# Shaping a nanobody against a Robiginitalea DUF6265 protein

The target, a DUF6265 family protein from Robiginitalea: MSKITLLPVLLILACTPTQKHNATPEKTTSTAVSETYFDWLVGRWERVGEELGKATYEFWEKAGDSEYTGFGFTLQDQDTIWQENMRLKRTGAAWALHVQAPEDPEPVVFFMTEFGPTGFTCENPELEFPKKIQYWKEEAGLHAAVSNTDMQISFAFRSEKSRNTEN

The starting nanobody: QVQLQESGGGLVQAGGSLRLSCAASGRTSIIIFVGWFRQAPGKEREFVAAILLSNGSTNYADSVKGRFTISRDNAKNTVYLQMNSLKPEDTAVYYCAAPVYGLYSPRSSYWGQGTQVTVSS

The two are predicted to dock like this:
């Protein structure tokens, strides 16, 4: 058995991004990995369960150690009917989610109140709805929810790349 | 640039029924969900029901579950609230509201002007 190293296979299971940096906050020291903050959010995501004839996407990129940028949009019959720009940005020690729809003169800001290895919560109590935006990652997909005291609306996304393997 | 107009309110005896309508006009393709809210005199506005337009999922306040049904007619850009088994406690001004698309940029929630529902004993 040349074992090039079983090692890789198994030790990697202990430290590879395949599992540990995603849904395994319980596996390791989830609290110590600050420079990768929300890398699990990066990707091209397609919302599941949309109305027939509409498709909604969110594309997230890492723009730097303290910033991620997102672009959300909805197509209807191949026309773009809506789009939003999003930035998840740290200023000092605090993170905030900035969201700007096409008609907003300025972004709406939600301050991060909580995060873990594969999720975060941002809030703006001055709004009627939503007061809270959450994102989290599970093994197969990305999830988001928007809520206030009275109601919550949840969304699920699948990776566009996992559907499209032919690039 | 969404306009919402409620209709269908009125006076009804306890145990009776009413159907409210929320007609949307303007740039309606950007609406993700429609919610109904109500406000009785001297009380805070409270959530009643909502419907997500993409898949028809509904949410209801506990006080109305089993009695009220929210539904939609996409061809008419209208959302309905069927209110059955009405009680005097249901007396309020009812508003429909539609947060703008994206749900992440909610500063521009669109609200109707309200329709009065009065339930007499």
């Amino acid at each position: 058995m040349s074992k090039i190293t079983l090692l890789p296979v198994l030790l990697i299971l202990a430290c590879t991004p395949t599992q540990k940096h995603n849904a395994t906050p319980e596996k390791t020291t989830s609290t110590a990995v600050s420079e990768t903050y929300f890398d699990w959010l990066v990707g091209r995501w397609e919302r599941v369960g949309e109305e027939l004839g509409k498709a909604t996407y969110e594309f997230w990129e890492k723009a730097g150690d303290s910033e991620y940028t997102g672009f959300g949009f909805t197509l209807q019959d191949q026309d773009t009917i809506w789009q939003e720009n999003m930035r998840l940005k740290r200023t000092g020690a605090a993170w905030a989610l900035h969201v700007q729809a096409p008609e907003d003169p300025e972004p709406v800001v939600f301050f991060m109140t909580e995060f873990g290895p594969t999720g975060f919560t941002c809030e703006n109590p001055e709004l009627e709805f939503p007061k809270k935006i959450q994102y989290w990652k599970e093994e197969a997909g990305l999830h988001a929810a928007v809520s206030n005291t009275d109601m919550q609306i949840s969304f699920a996304f699948r990776s566009e790349k996992s559907r499209n393997t032919e690039n | 640039q969404v306009q919402l107009q409620e209709s269908g309110g009125g006076l009804v005896q306890a145990g009776g029924s009413l159907r409210l309508s929320c007609a949307a006009s303007g740039r309606t393709s950007i609406i993700i969900f429609v919610g109904w809210f109500r406000q009785a005199p001297g009380k805070e506005r409270e959530f009643v029901a909502a419907i997500l337009l993409s898949n028809g999922s509904t949410n209801y306040a506990d006080s109305v579950k089993g009695r009220f049904t929210i539904s939609r007619d996409n061809a008419k850009n209208t959302v309905y609230l069927q209110m059955n088994s009405l009680k005097p406690e249901d007396t309020a001004v009812y508003y429909c509201a539609a947060p703008v698309y994206g749900l992440y940029s909610p500063r521009s929630s669109y609200w109707g002007q309200g329709t009065q529902v009065t339930v007499s004993s």

The site spans several target strands and their neighboring loops. At the outset, the binder's CDR1 meets target Trp82 and a hydrophobic patch of Phe129, Met151 and Ile153. CDR2 lies against Glu50 and Glu51, and CDR3 reaches from Trp82 to Asp104. Numbering is sequential along each chain, rather than by an antibody scheme.

Nothing here is measured: every structure and every effect on binding is computed. Each variant is built on, and compared with, the best design so far, called the template.

## CDR1 and CDR3 along the target's strands

The first variant has asparagine in place of Ser29, a CDR1 residue that only grazes target Lys54, Gln76 and Ile81. With this mutation, predicted affinity rises. Asn29 makes a backbone hydrogen bond to Lys54 and also hydrogen-bonds to Gln76, probably because its amide reaches farther than serine's hydroxyl. Although binder Arg45 loses its salt bridge to target Glu128, this variant becomes the template.

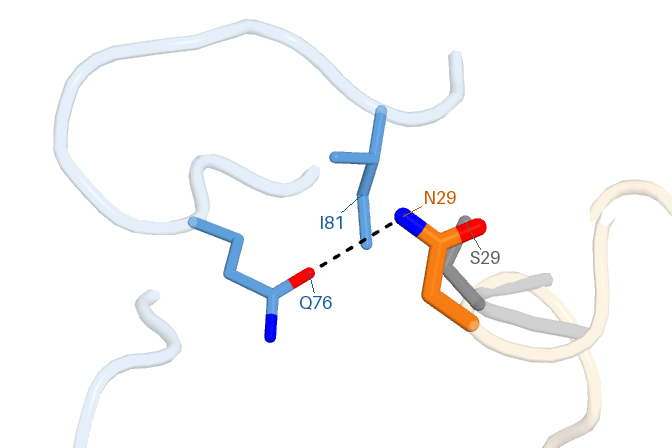
Asparagine in place of Ser29 near Gln76 and Ile81, with the old side chain gray, the new one orange and target residues blue. Only one of the repeated predictions is pictured each time, with dashes for its possible hydrogen bonds; the description keeps to bonds found in a majority of the models.

Next, leucine replaces Phe33, which lies against target Phe129, Met151 and Ile153, and isoleucine replaces CDR3's Leu103, which contacts target Phe155. The expectation is that the pair leaves binding unchanged. Leu33 keeps only Ile153, while Ile103 moves to target Val146 and Ile153. One set of hydrophobic contacts seems to be traded for another, and the template stands.

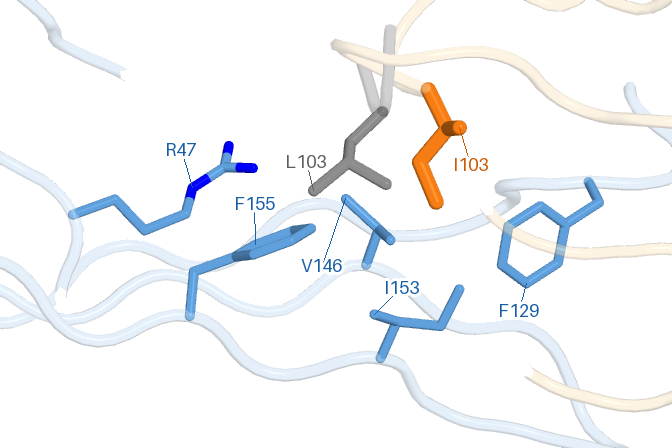
Isoleucine in place of Leu103, with target Val146, Ile153 and Phe155.

In CDR3, isoleucine takes the place of Pro99, which has no lasting contact, and arginine that of Tyr101, whose backbone hydrogen-bonds to target Trp82. In silico, these mutations should raise affinity. The binder shifts, and Ile99 settles against target Phe129 and Ile153. Arg101 keeps the backbone bond, lies along target Thr74 and Trp82, and forms salt bridges with Glu50 and Glu51, despite the nearby positive charges of Arg47 and Lys54. Added burial and charge pairing may both contribute, and both mutations enter the template.

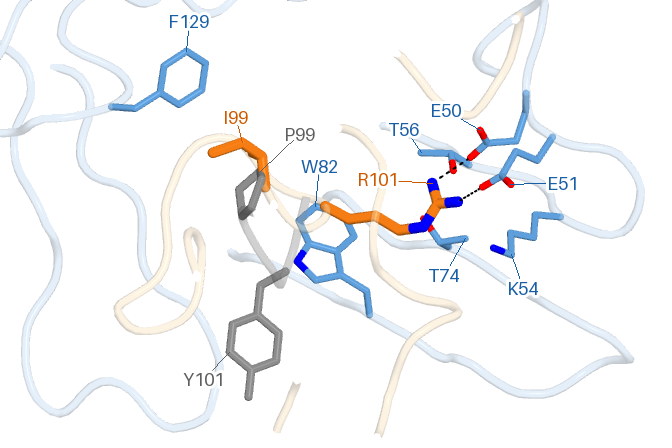
Isoleucine for Pro99 and arginine for Tyr101, with the old binder laid onto the new pose, among target Glu50, Glu51, Trp82 and Phe129.

The next variant puts leucine in place of both Ile30, which brushes target Ile81, and the salt-bridging Arg101. Phenylalanine also replaces Tyr104, which contacts target Val108, Phe110 and Leu127 and bonds through its backbone to Glu84. Modelled binding deteriorates. In a shifted pose, both leucines meet target Ile81 and Trp82, and Phe104 lies among Met86, Val99, Ile133, Tyr135 and Val146. This packing apparently fails to repay the lost salt bridges and backbone bonds, though no single mutation can be blamed.

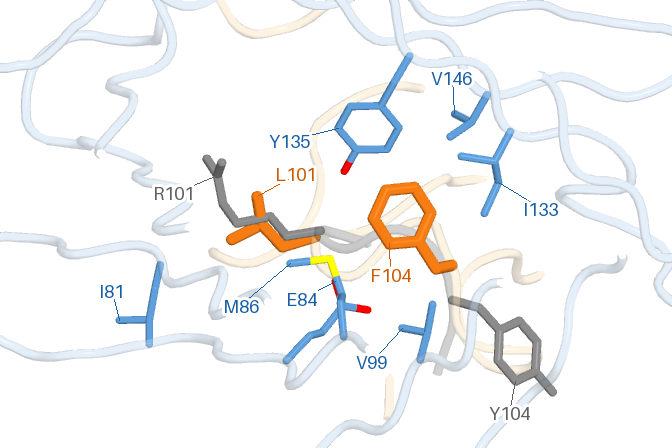
Phenylalanine for Tyr104 and leucine for Arg101, with target Ile81, Glu84, Met86 and Tyr135.

Leucine in place of Ile30, beside target Ile81, is now paired with glycine in place of Ser108, a CDR3 residue at the edge of target Phe129. Checked computationally, this looks like a downgrade. Leu30 again reaches Trp82, but Gly108 holds no contact, the pose moves, and binder Arg101 loses its backbone bond to Trp82. Glycine may loosen CDR3, although its effect is not isolated.

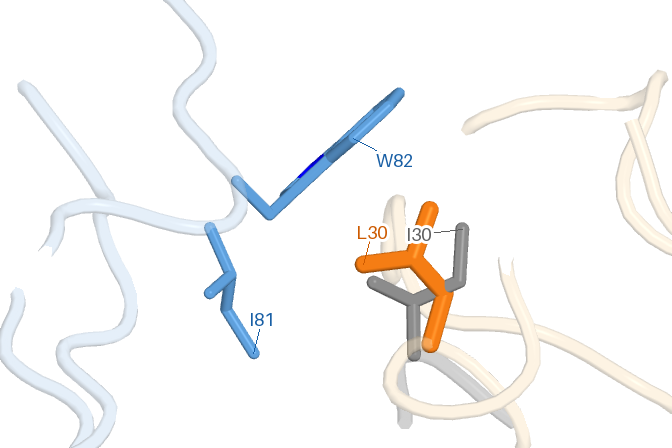
Leucine in place of Ile30, with target Ile81 and Trp82.

## Around CDR2 and the target's Glu51 loop

Glutamate replaces Phe33, which rests on target Met151 and Ile153. In CDR2, valine replaces Ser54, lightly touching target Gly49 and Glu51, and lysine replaces Ser57, which contacts target Lys3. Under these mutations, predicted affinity goes down sharply. No reliable binding arrangement emerges, so there are no new contacts to interpret. A carboxylate against a hydrophobic patch and a lysine beside a lysine are both plausible causes.

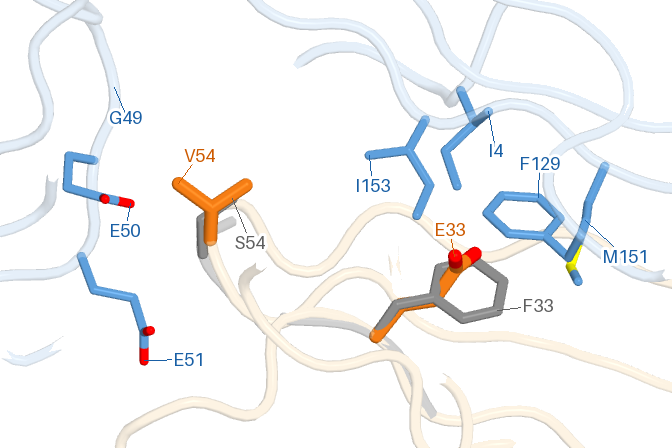
Glutamate for Phe33 and valine for Ser54, laid onto the earlier design's pose, with target Gly49, Glu51, Met151 and Ile153.

Serine then returns in place of Asn29, which bonds to target Lys54 and Gln76 and rests against Ile81. With this reversion, computed affinity falls. Ser29 keeps the backbone bond to Lys54 but loses the other partners, and the pose shifts. Position 29 has now been changed alone in both directions, which supports a real role for the amide's reach to Gln76.

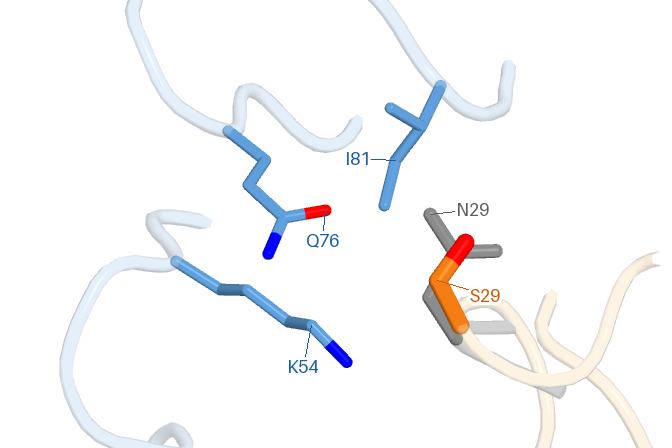
Serine in place of Asn29, with target Lys54, Gln76 and Ile81.

Aspartate takes the place of Leu53, a CDR2 residue in only faint contact with target Glu51. The prediction is that this weakens binding greatly. Asp53 brings its negative charge close to Glu51, the binder moves, and its Arg101 loses both the salt bridge to Glu51 and the backbone bond to Trp82. Repulsion is the likely cause, showing how a marginal position can disturb contacts made by another loop.

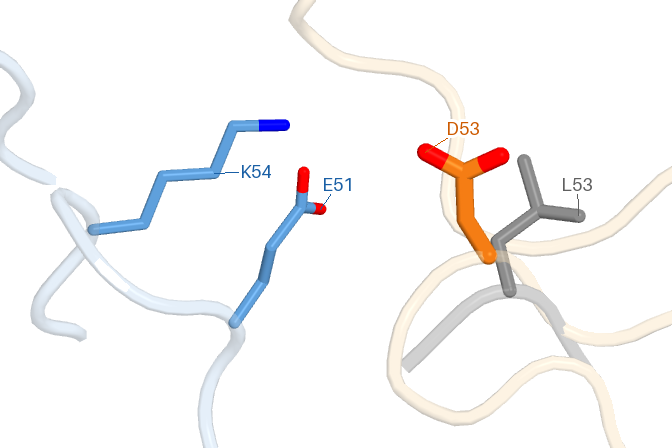
Aspartate in place of Leu53, with target Glu51 and Lys54.

## CDR3 and the hydrophobic patch

Arginine replaces Tyr104, with its backbone bond to target Glu84 and its contacts with Val108, Phe110 and Leu127, while leucine replaces Ser109, which has no settled partner. In silico, the pair should raise affinity. Arg104 meets target Ala101 and forms salt bridges with the target's Glu103 and Asp104. Leu109 covers target Glu128 and Phe129, and framework Trp111 gains packing and a hydrogen bond with Glu128. Each new side chain appears suited to its surroundings, so the credit cannot be divided. Both join the template.

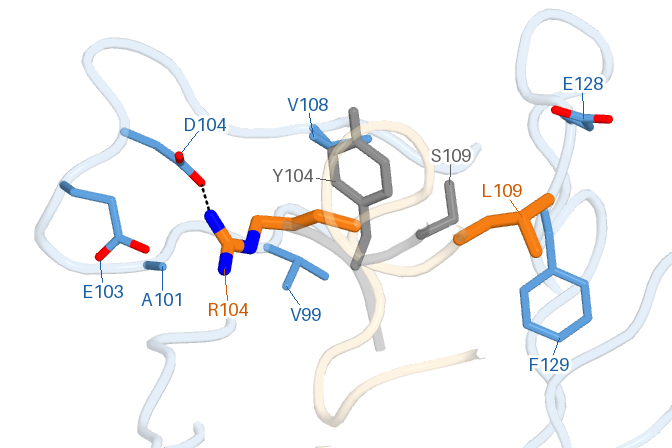
Arginine for Tyr104 and leucine for Ser109, with target Glu103, Asp104, Glu128 and Phe129.

Methionine now stands in place of Phe33, against target Met151 and Ile153, and valine in place of Leu109, against Glu128 and Phe129. Modelled binding remains comparable. Met33 retains Ile153 and Val109 retains Phe129. Smaller nonpolar side chains seem sufficient here, but they offer no reason to change the template.

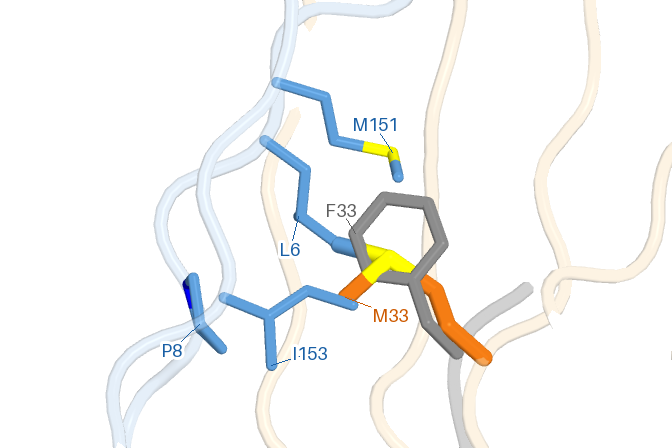
Methionine in place of Phe33, with target Met151 and Ile153.

Histidine replaces Gly102, which skims target Trp82 and Glu84. Checked in silico, this looks like a wash. His102 lies against Trp82, so there is room for a ring, but the added contact brings no evident gain.

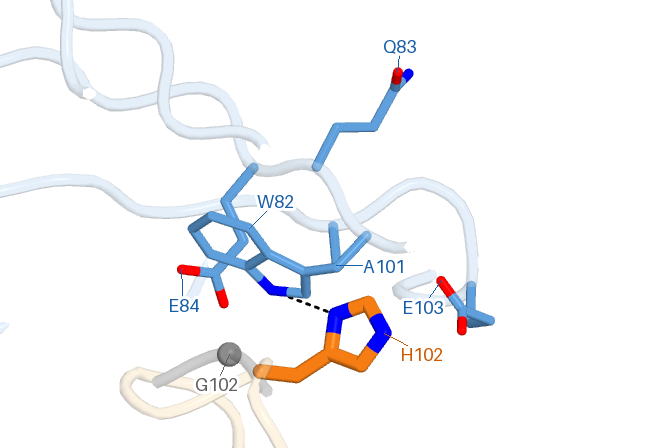
Histidine in place of Gly102, with target Trp82 and Glu84.

Valine replaces Ile32, a CDR1 residue resting on target Ile153 and Phe155. Under this mutation, expected affinity holds steady. The shorter Val32 makes no persistent contact, which suggests that the packing at this position contributes little.

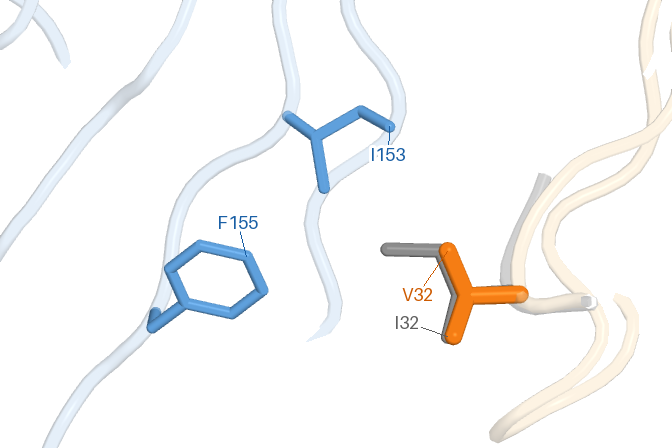
Valine in place of Ile32, with target Ile153 and Phe155.

## Side chains across the CDR1 and CDR3 face

Leucine replaces the same Ile32, and lysine replaces Arg107, which forms a salt bridge with target Asp104. Tyrosine also replaces Arg101, which pairs with target Glu50 and Glu51 and hydrogen-bonds to Thr56 and Thr74. With these mutations, predicted affinity stays where it was. Leu32 keeps Phe155, and Lys107 only grazes Asp104. Tyr101 hydrogen-bonds to Glu50 and, through its backbone, to Trp82, while its ring contacts Lys54, Thr74 and Trp82. A large polar side chain can apparently serve here without a charge.

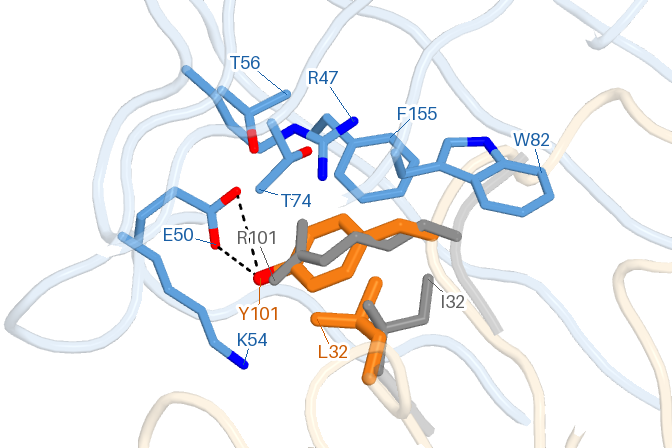
Tyrosine for Arg101 and leucine for Ile32, with target Glu50, Thr74, Trp82 and Phe155.

Next come leucine in place of Ile30, against target Ile81, and glutamine in place of Ile32, against Ile153 and Phe155. The pair is expected to leave binding unchanged. Leu30 keeps Ile81, and Gln32 exchanges its packing for a hydrogen bond to target Arg47. Position 32 again looks permissive, and Leu30 does not appear harmful in every setting.

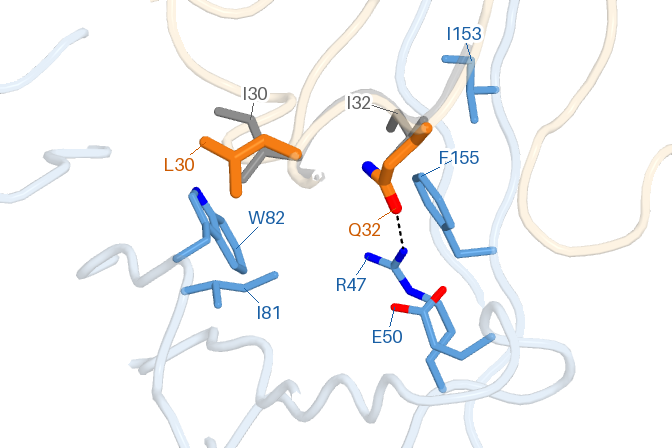
Glutamine for Ile32 and leucine for Ile30, with target Arg47, Ile81, Ile153 and Phe155.

Lysine replaces Arg104, the partner of target Glu103 and Asp104, and threonine replaces Ser108, which now hydrogen-bonds to the backbone of target Phe129. In silico, this should not alter affinity. Lys104 contacts target Val99, and Thr108 leans on Phe129. The salt bridges vanish without a net penalty, so either they are dispensable or the new packing compensates.

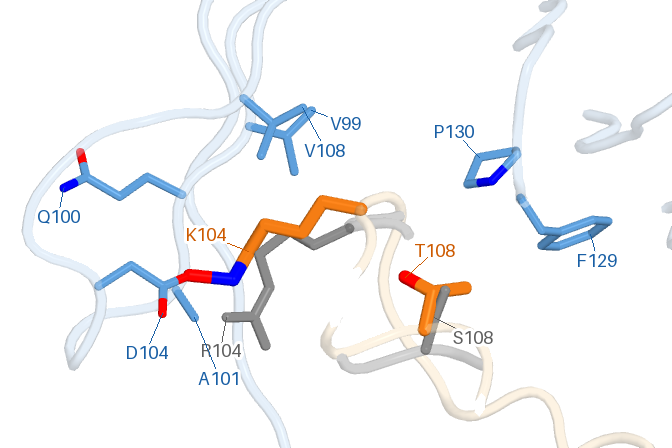
Lysine for Arg104 and threonine for Ser108, with target Val99, Asp104 and Phe129.

Histidine replaces Asn29, bonded to target Lys54 and Gln76, and tyrosine replaces Ile99, which nestles among target Phe129, Met151 and Ile153. Computed binding deteriorates severely. His29 keeps the Lys54 backbone bond and meets Ile81 but loses Gln76. Tyr99 retains only Phe129, and the pose shifts. The ring may be too bulky for the patch, though the lost hydrogen bond could also account for the decline.

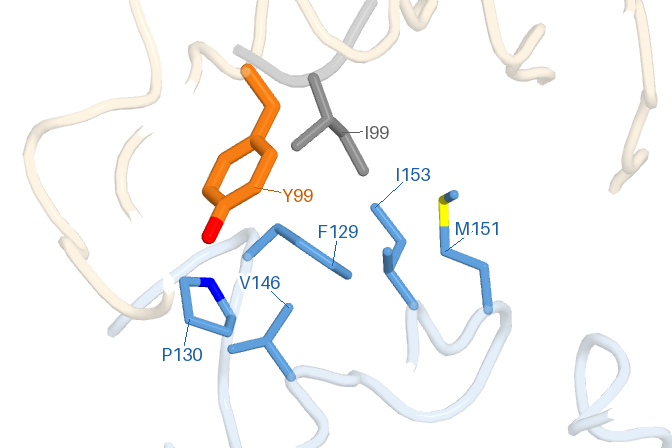
Tyrosine in place of Ile99, with target Phe129, Met151 and Ile153.

Arginine takes the place of Ser54, against target Glu51, and methionine that of Ile99 in the same hydrophobic patch. Checked computationally, this looks like a major downgrade. Arg54 merely brushes target Gly49, Glu51 and Ser154, forming no salt bridge. Met99 loses Ile153, and binder Leu109 comes away from Glu128 and Phe129. Isoleucine's branched shape may fit the patch better, or position 54 may need a small residue; this variant cannot distinguish the two.

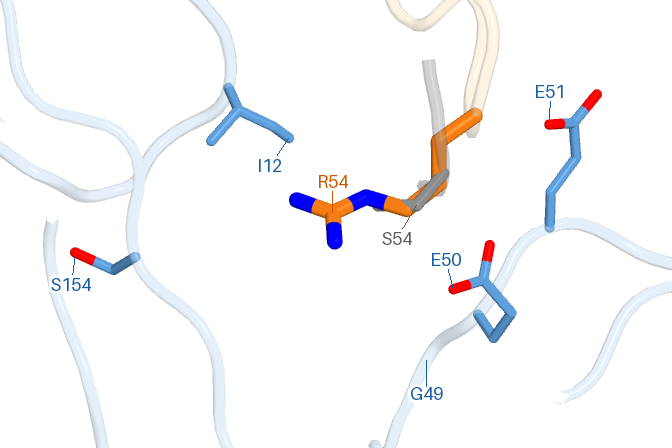
Arginine in place of Ser54, with target Gly49, Glu51 and Ser154.

Serine replaces Phe33, on target Met151 and Ile153, and arginine replaces Pro106, which grazes target Leu127. Valine also replaces Leu103, which contacts target Glu84, Val99 and Ile133 and makes a backbone bond to Glu84. Under these mutations, predicted affinity goes up. The pose shifts, leaving Ser33 just touching Ile153, and Val103 and Arg106 just touching target Asp104. Binder Asn29 gains packing with Ile81 and Ser108 exchanges its hydrogen bond for packing with Phe129, while Arg101 loses Glu51. These contacts do not explain the gain. All three mutations are kept.

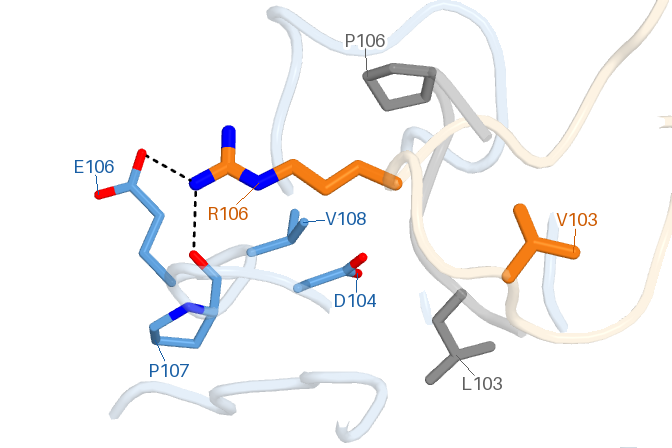
Valine for Leu103 and arginine for Pro106, with the old binder laid onto the new pose, near target Asp104, Glu106, Pro107 and Val108.

## The resulting interface

That variant is the best design overall: QVQLQESGGGLVQAGGSLRLSCAASGRTNIIISVGWFRQAPGKEREFVAAILLSNGSTNYADSVKGRFTISRDNAKNTVYLQMNSLKPEDTAVYYCAAIVRGVRSRRSLYWGQGTQVTVSS

It carries Asn29, Ser33, Ile99, Arg101, Val103, Arg104, Arg106 and Leu109. It is predicted to bind far better than the starting nanobody, and its interface is modelled with confidence.

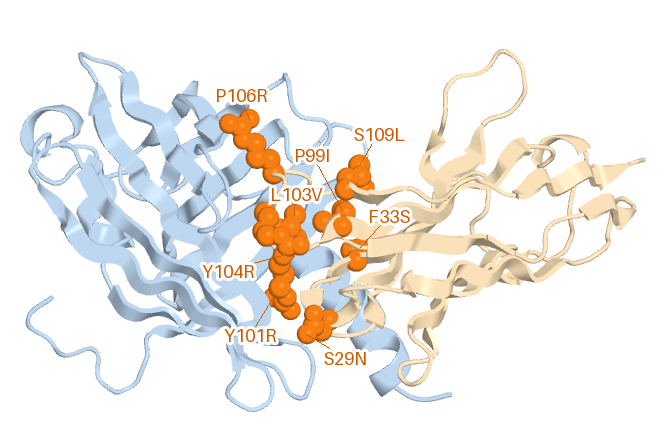
The whole final complex, with the target pale blue, the binder pale orange and side chains that differ from the start as orange spheres.

The predictions favor nonpolar cover for the target's Phe129, Met151 and Ile153. Binder Ile99 supplies it, flanked by leucine or valine at 109, with framework Phe37 on Met151 and Trp111 on Glu128. They also favor polar partners elsewhere: asparagine at 29 for target Gln76, and arginine or tyrosine at 101 to lie along Thr74 and Trp82 while reaching Glu50. Asn29 has the clearest support, having been tested alone. Binder positions 32 and 102 appear tolerant, position 33 needs no aromatic ring, and 104 accepts either arginine or lysine.

The clearest thing to avoid is a negative charge at binder position 53, beside target Glu51, which pairs with framework Arg72 in the final design. The predictions also argue against replacing Ile99 or Ser54, and against glutamate at 33, lysine at 57, leucine at 101, phenylalanine at 104 or glycine at 108, although each of these appears only alongside other mutations.